The target is a uracil-DNA glycosylase-like domain-containing protein from Bradyrhizobium: MDKAKALLELVAKRRRETHTQYHHFHSFDGGIWDFDYVVPWTKSACNLNARLMIIGQDWASEEFLRSPKNNKPDRIAARKATGQDEKLRTNRRLKELLEKHFSLSFSETYATDVFVFIKPGDMGTNIPKPDMLYCACKYTFPQIDQVQPVMAICLGAATFNSLREALKYPAMPFKEACEPSPHTVYSRTRTEIFGVPHTGFRGESNAGGMENVDRIWARLAEHFSNKHSSTPSTLVQPPPDHPCG

The starting binder is a nanobody: QVQLVESGGGLVQAGGSLRLACIASGRTISFYAMAWFRQAPGKEREFVAAIRGFDDDTYYGESVKGRFTISRDNAKNTVYLQMNRLKPEDTAVYFCAAVIPFFDTEGLEENIDFWGQGTQVTVSS

A model of the two together, with the target as the first chain:
């Protein structure tokens, strides 16, 4: 199947969502955020053959998108062009970690978010577990099915555990989630799923600071390189199972 | 907070039909798996039917399969249980429940966020 076409079908599903509990990308700024990607972030990281996926929690909140300081013309133009806001520390730090440890640019990855709507409140507003799991099952895993990465890195505990619980595993303490063994594996694509601390100030502080975060990334990058260099050319197709059922 | 209110119960003759409704308020039910359970006097609570939020896939207990149909109307934030060819054994209090969306029929009660208060269904012979 054409990967690009299958991903556009997911975008069509997102556009047909009819709930009123959350806003949609098309509800803001005359619809300029309603790109032909499941979430806007993917616009800058849409490598359909990526071996590494990056999975965040959500793209933006209502208060972020309505705040005048976040929506000056140059910021809107940059965000429309890239699907991200590079003035956010979280985005700059992520790019630094990818380049330093994986020798990858952001554009060489496939990036997405679990939550595909706009939450009320600010960027720190929690998203209830059922809502995260709904999005993981309907949108996140179908994107993994198409891209078939070797590794997916989840930013933060809520993101990681929503994928883990969608695979019918219990939630895992985040310190364990950052260890390379044991891992959470999506058997359908053989994708190994890891968590890393969120790259915001609080996330890195809670993880023991920037040096400890760098060590976590270095270990994952070493694991990623070992899988690549030792992988034979023949891969077994995973059995067709829905991850959430 | 989600509140679930069942309606549509009552007395019906064997072979008849009833349609139960469960109206949710507070949040959309489209993100949940929604389920019906029933409990007859002196018996353990029994799974009846479920519908998942993300794909609308449906699941039925063996004793009701082919006779009962679960459905939902997201515009009305409502889940229905159409009960056909009712038997005296179907007599119970029927409960609506909101369930974490990724679970199948095993362990459903352990993953319920919200229960309704129940509606009585009585099937006379």
């Amino acid at each position: 199947m054409d990967k690009a076409k299958a991903l556009l079908e997911l975008v069509a599903k997102r556009r047909r969502e009819t709930h009123t509990q959350y806003h949609h990308f098309h509800s803001f700024d005359g619809g300029i955020w309603d790109f032909d990607y499941v979430v806007p972030w993917t616009k800058s990281a849409c490598n359909l053959n990526a071996r590494l996926m990056i999975i965040g929690q959500d793209w933006a909140s209502e208060e972020f998108l309505r705040s005048p300081k976040n929506n000056k013309p140059d910021r809107i133009a940059a965000r429309k062009a890239t699907g991200q806001d590079e003035k956010l520390r979280t985005n700059r730090r992520l790019k630094e970690l990818l380049e330093k440890h994986f020798s990858l640019s952001f554009s060489e990855t496939y990036a997405t978010d679990v939550f595909v709507f706009i939450k009320p409140g600010d960027m720190g507003t929690n998203i209830p577990k059922p809502d995260m799991l709904y999005c993981a099952c309907k949108y996140t895993f179908p994107q993994i099915d198409q891209v078939q990465p070797v590794m997916a890195i989840c930013l933060g505990a809520a993101t990681f555990n929503s994928l883990r619980e969608a695979l019918k595993y219990p939630a895992m303490p985040f310190k364990e989630a950052c260890e390379p063994s044991p891992h959470t594996v999506y058997s359908r694509t053989r994708t190994e799923i890891f968590g890393v601390p969120h790259t915001g100030f609080r996330g890195e502080s809670n993880a023991g600071g920037m040096e400890n975060v760098d060590r976590i990334w270095a270990r994952l990058a070493e694991h990623f390189s070992n899988k690549h260099s030792s992988t034979p050319s023949t891969l077994v197709q995973p059995p067709p199972d829905h991850p959430c059922g | 907070q989600v509140q679930l209110v069942e309606s549509g119960g009552g007395l019906v003759q064997a072979g008849g039909s009833l349609r139960l409704a469960c109206i949710a308020s507070g949040r959309t039910i489209s993100f949940y798996a929604m389920a019906w359970f029933r409990q007859a006097p002196g018996k353990e609570r029994e799974f009846v039917a479920a519908i998942r939020g993300f794909d609308d896939d449906t699941y039925y207990g063996e004793s009701v399969k082919g006779r009962f149909t679960i459905s939902r109307d997201n515009a009305k934030n409502t889940v229905y249980l159409q009960m056909n060819r009712l038997k005296p054994e179907d007599t119970a209090v029927y409960f609506c429940a909101a369930v974490i969306p990724f679970f199948d029929t095993e362990g459903l009660e352990e993953n319920i966020d919200f229960w309704g208060q129940g509606t009585q269904v009585t099937v006379s012979s």

We number residues sequentially along each chain, without an antibody numbering scheme. Every structure and outcome here is a computed prediction, and none has been checked at the bench.

The site centers on the target's helical stretch from Lys129 to Phe141, flanked by His19 to Tyr22, Glu165 to Lys168, and the tail around Cys244. At the start, the nanobody's CDR1 and CDR2 lie against the helix, while CDR3 reaches across to Lys168. We compare each variant with the parent, the best design up to that point.

## Positions 53 and 54

We begin in CDR2, with glutamate in place of Gly53 and valine in place of Phe54. The variant scores far below the parent and has no reliable binding geometry. In the parent, Phe54 lies against the target's Tyr134, Cys137, Lys138, His242 and Cys244. Valine may be too short to cover that surface, or glutamate may crowd the spot where glycine just grazes Tyr134.

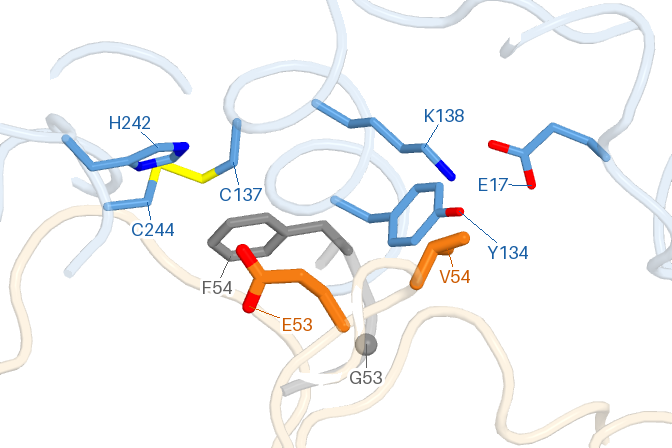
Val54 and Glu53 on the parent's pose near target Tyr134, Lys138 and Cys244, with old side chains gray, new ones orange and target residues blue. Only one of the repeated predictions is pictured each time, with dashes for its possible hydrogen bonds; only those that persist from model to model count as bonds in the text.

## Positions 28, 53, 54 and 102

Now take lysine in place of Thr28, tyrosine in place of Gly53, methionine in place of Phe54 and tyrosine in place of Phe102. The calculation strongly disfavors them and settles on no clear pose. Methionine is hydrophobic but lacks a flat ring to lay against the target's Tyr134, while Tyr102 adds a hydroxyl where phenylalanine met Leu133, Glu165 and Ala166. With all three loops changed, we cannot assign the loss.

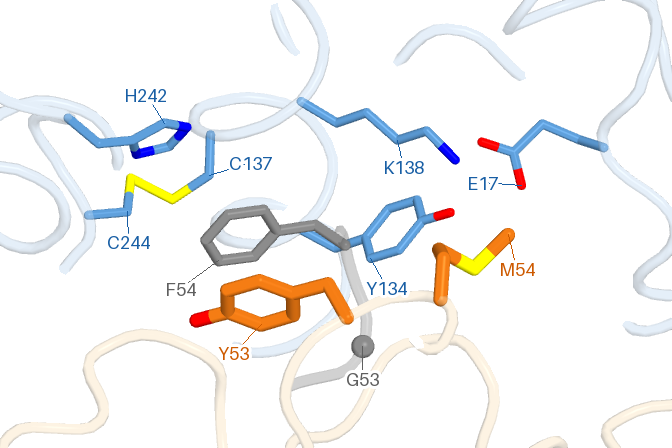
Met54 and Tyr53 overlaid on the parent's pose, beside target Tyr134, Cys137 and Lys138.

## Positions 52 and 54

Tyrosine in place of Arg52, with methionine in place of Phe54, is predicted to destabilize the complex severely. The placement is again uncertain. The parent's Arg52 hydrogen-bonds to the backbone of target Cys244, so this pair removes a polar link to the tail along with the neighboring ring. Either could matter.

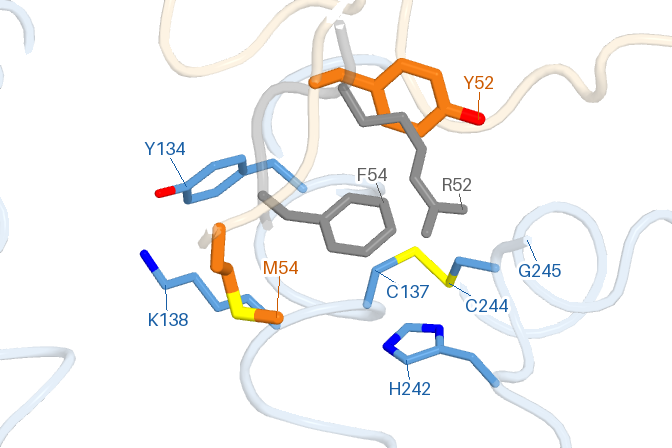
Tyr52 and Met54 on the parent's pose, near target Tyr134, His242 and Cys244.

## Positions 27 and 31

In CDR1, serine in place of Arg27 and histidine in place of Phe31 give a large predicted loss. No dependable pose emerges. Arg27 rests on the target's Pro128 and forms a salt bridge with Asp131, which serine cannot do. Phe31 nestles among the target's His19, Tyr22, Phe117, Asp131 and Tyr134, a largely aromatic pocket that a smaller, more polar ring may fill poorly.

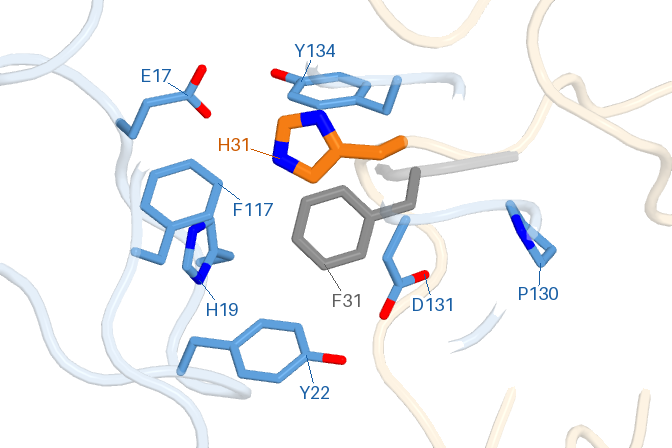
His31 placed on the parent's pose among target His19, Tyr22, Phe117 and Tyr134.

## Positions 31 and 113

With tyrosine in place of Phe31 and asparagine in place of Asp113, the variant scores far below the parent. Its geometry is unresolved too. Asp113, in CDR3, only brushes the target's Pro130, so suspicion falls on position 31, where the pocket may lack room for a hydroxyl. The paired mutation leaves that unproven.

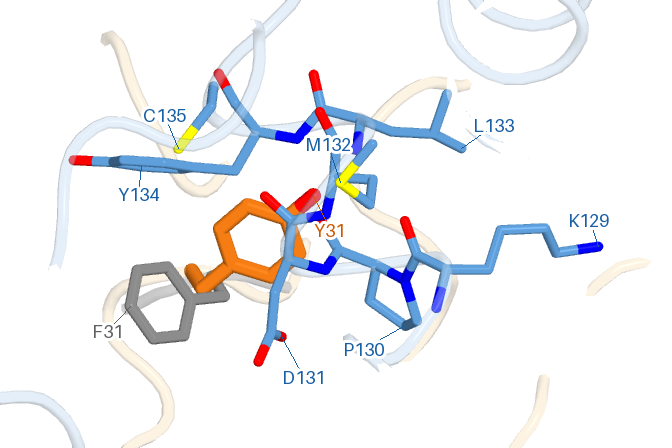
Tyr31 superimposed on the parent's pose, with target Pro130, Asp131 and Tyr134.

## Positions 30, 33, 54 and 105

Next come glycine in place of Ser30, serine in place of Ala33, tryptophan in place of Phe54 and valine in place of Thr105. Together they are predicted to strengthen binding greatly, and this becomes the parent.

Trp54 keeps the target's Tyr134, Cys137 and Lys138 but lets go of His242 and Cys244. The binder's Arg52 loses its hydrogen bond, while Pro101 gains contact with target Tyr134. Position 30 remains peripheral, and 33 and 105 make no lasting contact. A broader ring against the helix is a plausible explanation, though tryptophan's share is not isolated.

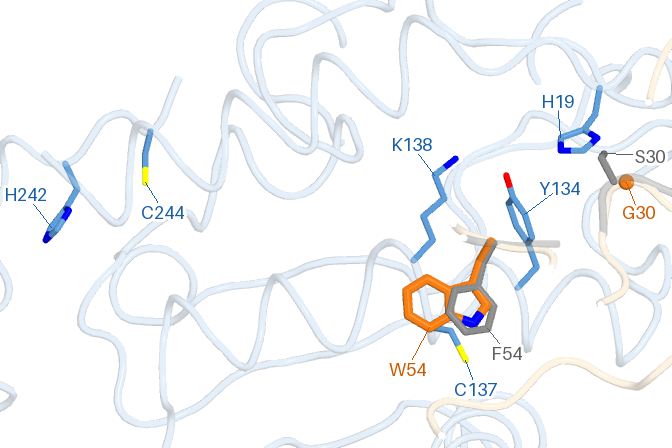
Trp54 and Gly30 with target His19, Tyr134, Cys137 and Lys138.

## Positions 102 and 104

Arginine in place of Phe102 and threonine in place of Asp104, both in CDR3, are favored by the calculation, and we carry both forward. In this parent, Phe102 leans on the target's Ala166 and Lys168. Arginine keeps the Lys168 contact and engages Glu165 through packing, a salt bridge and a backbone hydrogen bond. Position 104 only skims Lys168, before and after. The gain probably comes from arginine's long, positive side chain meeting an acidic partner, although threonine may contribute.

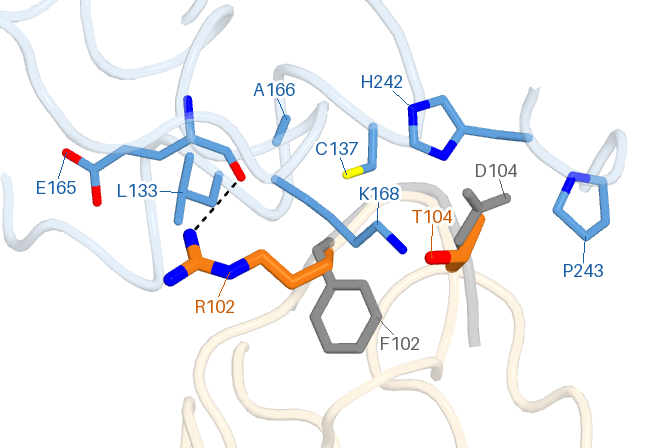
Arg102 and Thr104 alongside target Glu165, Ala166 and Lys168.

## Positions 28, 31, 32 and 103

Consider serine in place of Thr28, isoleucine in place of Phe31, glutamine in place of Tyr32 and tyrosine in place of Phe103. These are predicted to weaken binding sharply, leaving no trustworthy pose. On the target, the parent's Thr28 touches Gln21, Phe31 fills its pocket, Tyr32 covers Pro130, and Phe103 meets Cys137 and Phe141. Removing CDR1's rings could undo their packing, and a hydroxyl at 103 may suit its nonpolar neighbors poorly.

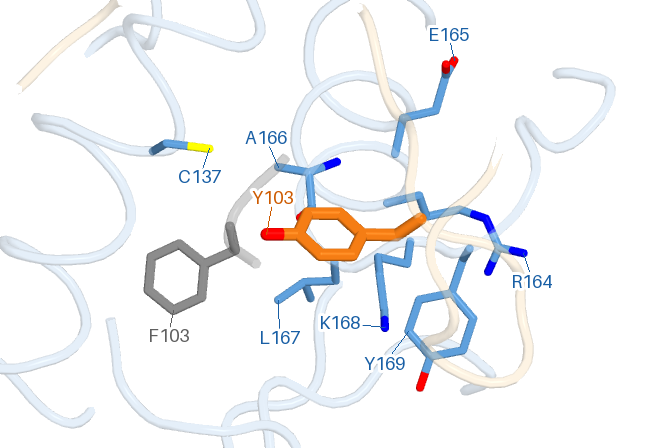
Tyr103 on the parent's pose, near target Cys137, Ala166 and Leu167.

## Position 30

Isoleucine in place of Gly30 brings a predicted gain and joins the parent. Glycine, like serine before it, makes only glancing contact with the target's His19 and Tyr134. Isoleucine packs against His19. This single mutation earns the credit, presumably by supplying nonpolar surface for the histidine ring to rest on.

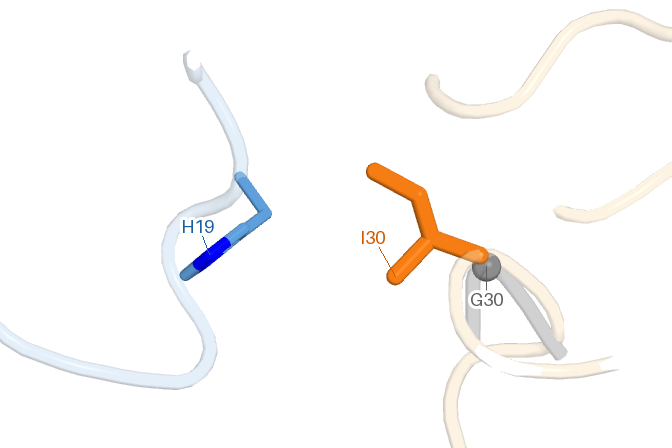
Ile30 next to target His19.

## Positions 31, 55, 102 and 103

Here we have tyrosine in place of Phe31, serine in place of Asp55, threonine in place of Arg102 and asparagine in place of Phe103. The predicted loss is large, and the nanobody cannot be placed with confidence. Asp55 is marginal, just reaching the target's Cys244. But threonine lacks arginine's reach toward target Glu165, and asparagine is a polar substitute for a ring now surrounded by the target's Cys137, Phe141, Leu167, Tyr186 and Pro243. Tyr31 may add to the trouble.

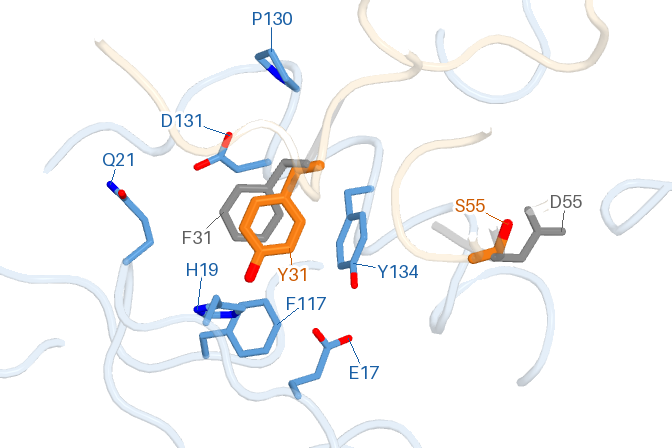
Tyr31 and Ser55 laid onto the parent's pose, with target His19, Phe117, Asp131 and Tyr134.

## Positions 101 and 103

Leucine in place of Pro101 and leucine in place of Phe103 are strongly disfavored by the calculation. Leu101 retains the target's Tyr134 but loses Pro130 and Leu133. Leu103 keeps the backbone hydrogen bond to target Ala166 and much of the nearby packing, yet misses Tyr186 and Pro243. The binder's Ile100 also leaves target Lys129. Hydrophobicity alone seems insufficient: proline may shape the loop, and phenylalanine may reach farther across its pocket.

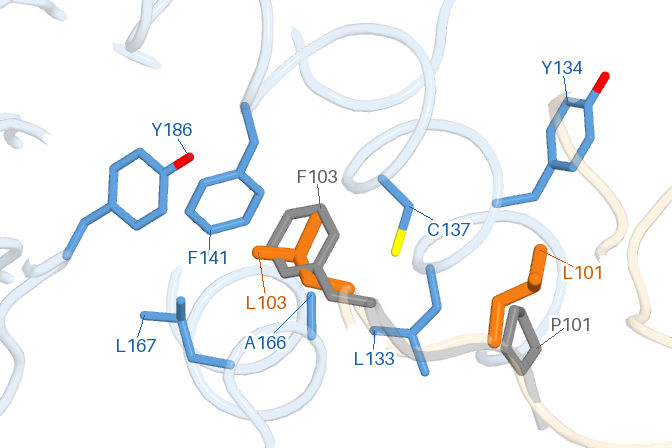
Leu101 and Leu103 with target Leu133, Tyr134, Phe141 and Tyr186.

## Position 113

On its own, tyrosine in place of Asp113 is predicted to destabilize the complex considerably. The ring does pack against the target's Pro130, which aspartate hardly reaches. Meanwhile, the binder's Thr28, Ile100 and Pro101 lose their respective contacts with target Gln21, Lys129 and Tyr134. The added bulk appears to nudge the nanobody out of its fit.

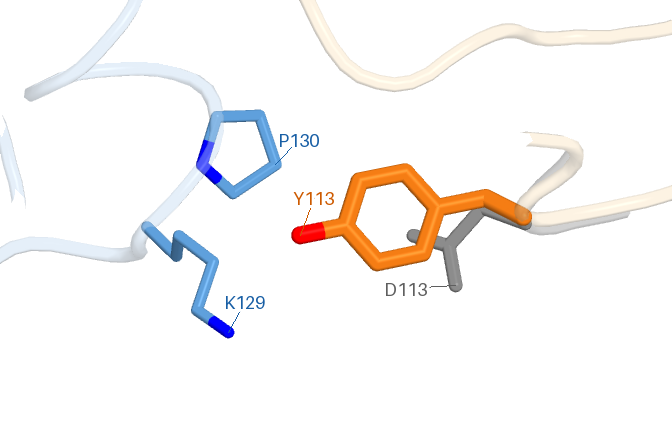
Tyr113 near target Lys129 and Pro130.

## Position 104

Histidine in place of Thr104 scores below the parent. It lies more fully against the target's Lys168 than threonine does, so the contacts alone do not explain the loss.

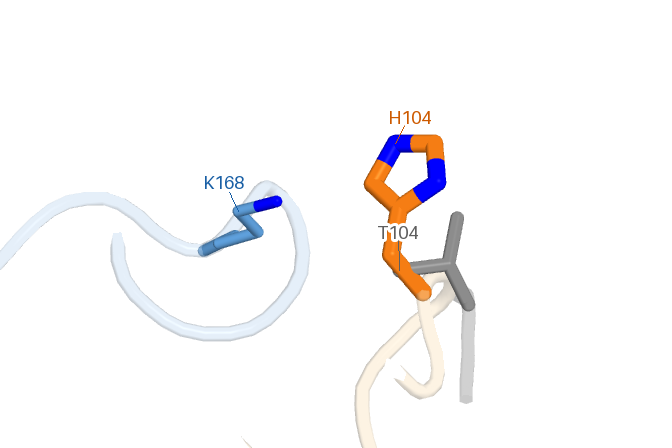
His104 beside target Lys168.

## Positions 32 and 57

Phenylalanine in place of Tyr32, with proline in place of Asp57, is predicted to weaken binding substantially. Phe32 still covers the target's Pro130, and position 57 has no stable target contact in either form. The changes appear in CDR3: Phe103 gains target Arg188, but Ile100 loses Lys129 and Arg102 loses its hydrogen bond to the Glu165 backbone. The missing hydroxyl or the proline's backbone constraint may be shifting the loops indirectly.

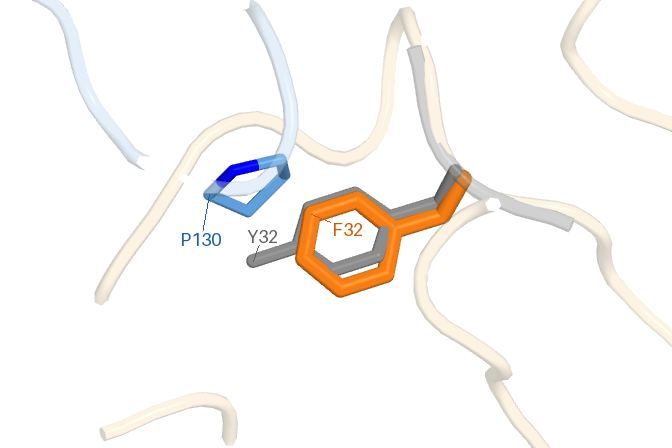
Phe32 against target Pro130.

## Positions 54, 101, 103 and 111

This variant has valine in place of Trp54, isoleucine in place of Pro101, lysine in place of Phe103 and tryptophan in place of Asn111. It scores far below the parent, without a credible pose. Trp54 and Pro101 both bear on the target's Tyr134, and both are replaced. Lysine brings charge to Phe103's hydrophobic pocket, while tryptophan adds bulk where Asn111 lightly touches target Lys168. Any of these could be costly.

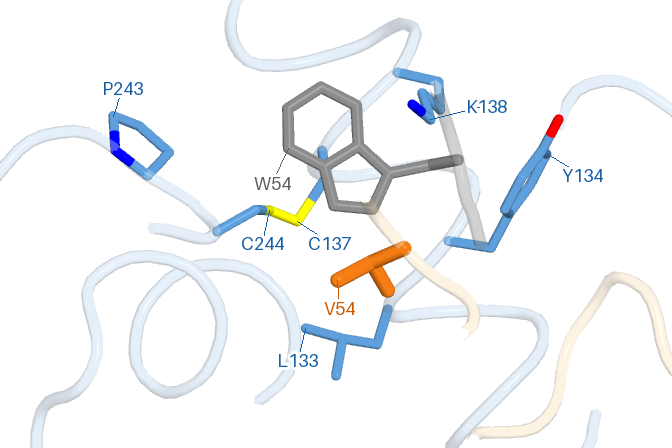
Val54 overlaid on the parent's pose, with target Tyr134, Cys137, Lys138 and Cys244.

## The resulting design

The best design is the one that gained Ile30, and it also carries Ser33, Trp54, Arg102, Thr104 and Val105. It scores far above the start, with a confidently predicted interface: QVQLVESGGGLVQAGGSLRLACIASGRTIIFYSMAWFRQAPGKEREFVAAIRGWDDDTYYGESVKGRFTISRDNAKNTVYLQMNRLKPEDTAVYFCAAVIPRFTVEGLEENIDFWGQGTQVTVSS

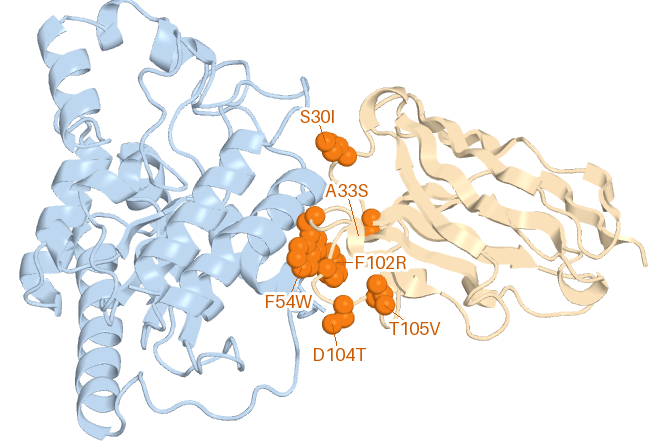
The final complex, target pale blue and binder pale orange, with side chains that differ from the start as orange spheres.

So what does this target want? The predictions favor aromatic side chains around its central helix: Phe31 in the pocket by Tyr22 and Phe117, Trp54 across Tyr134 to Lys138, and Phe103 by Phe141 and Tyr186. They also favor keeping Tyr32 and Pro101 against target Pro130. These preferences come from combined mutations, so individual contributions remain uncertain.

Around that core, the favored design has hydrophobic Ile30 against target His19, and arginines at 27 and 102 facing target Asp131 and Glu165. Arg52 again holds the backbone of target Cys244, and the binder's backbone at 103 and 106 hydrogen-bonds to target Ala166 and Lys168.

The predictions argue against shrinking the core rings or making them more polar, and against tyrosine at 113 or histidine at 104. In those two cases, closer local packing comes with a poorer predicted complex, so a new contact has to be judged by how the whole interface responds.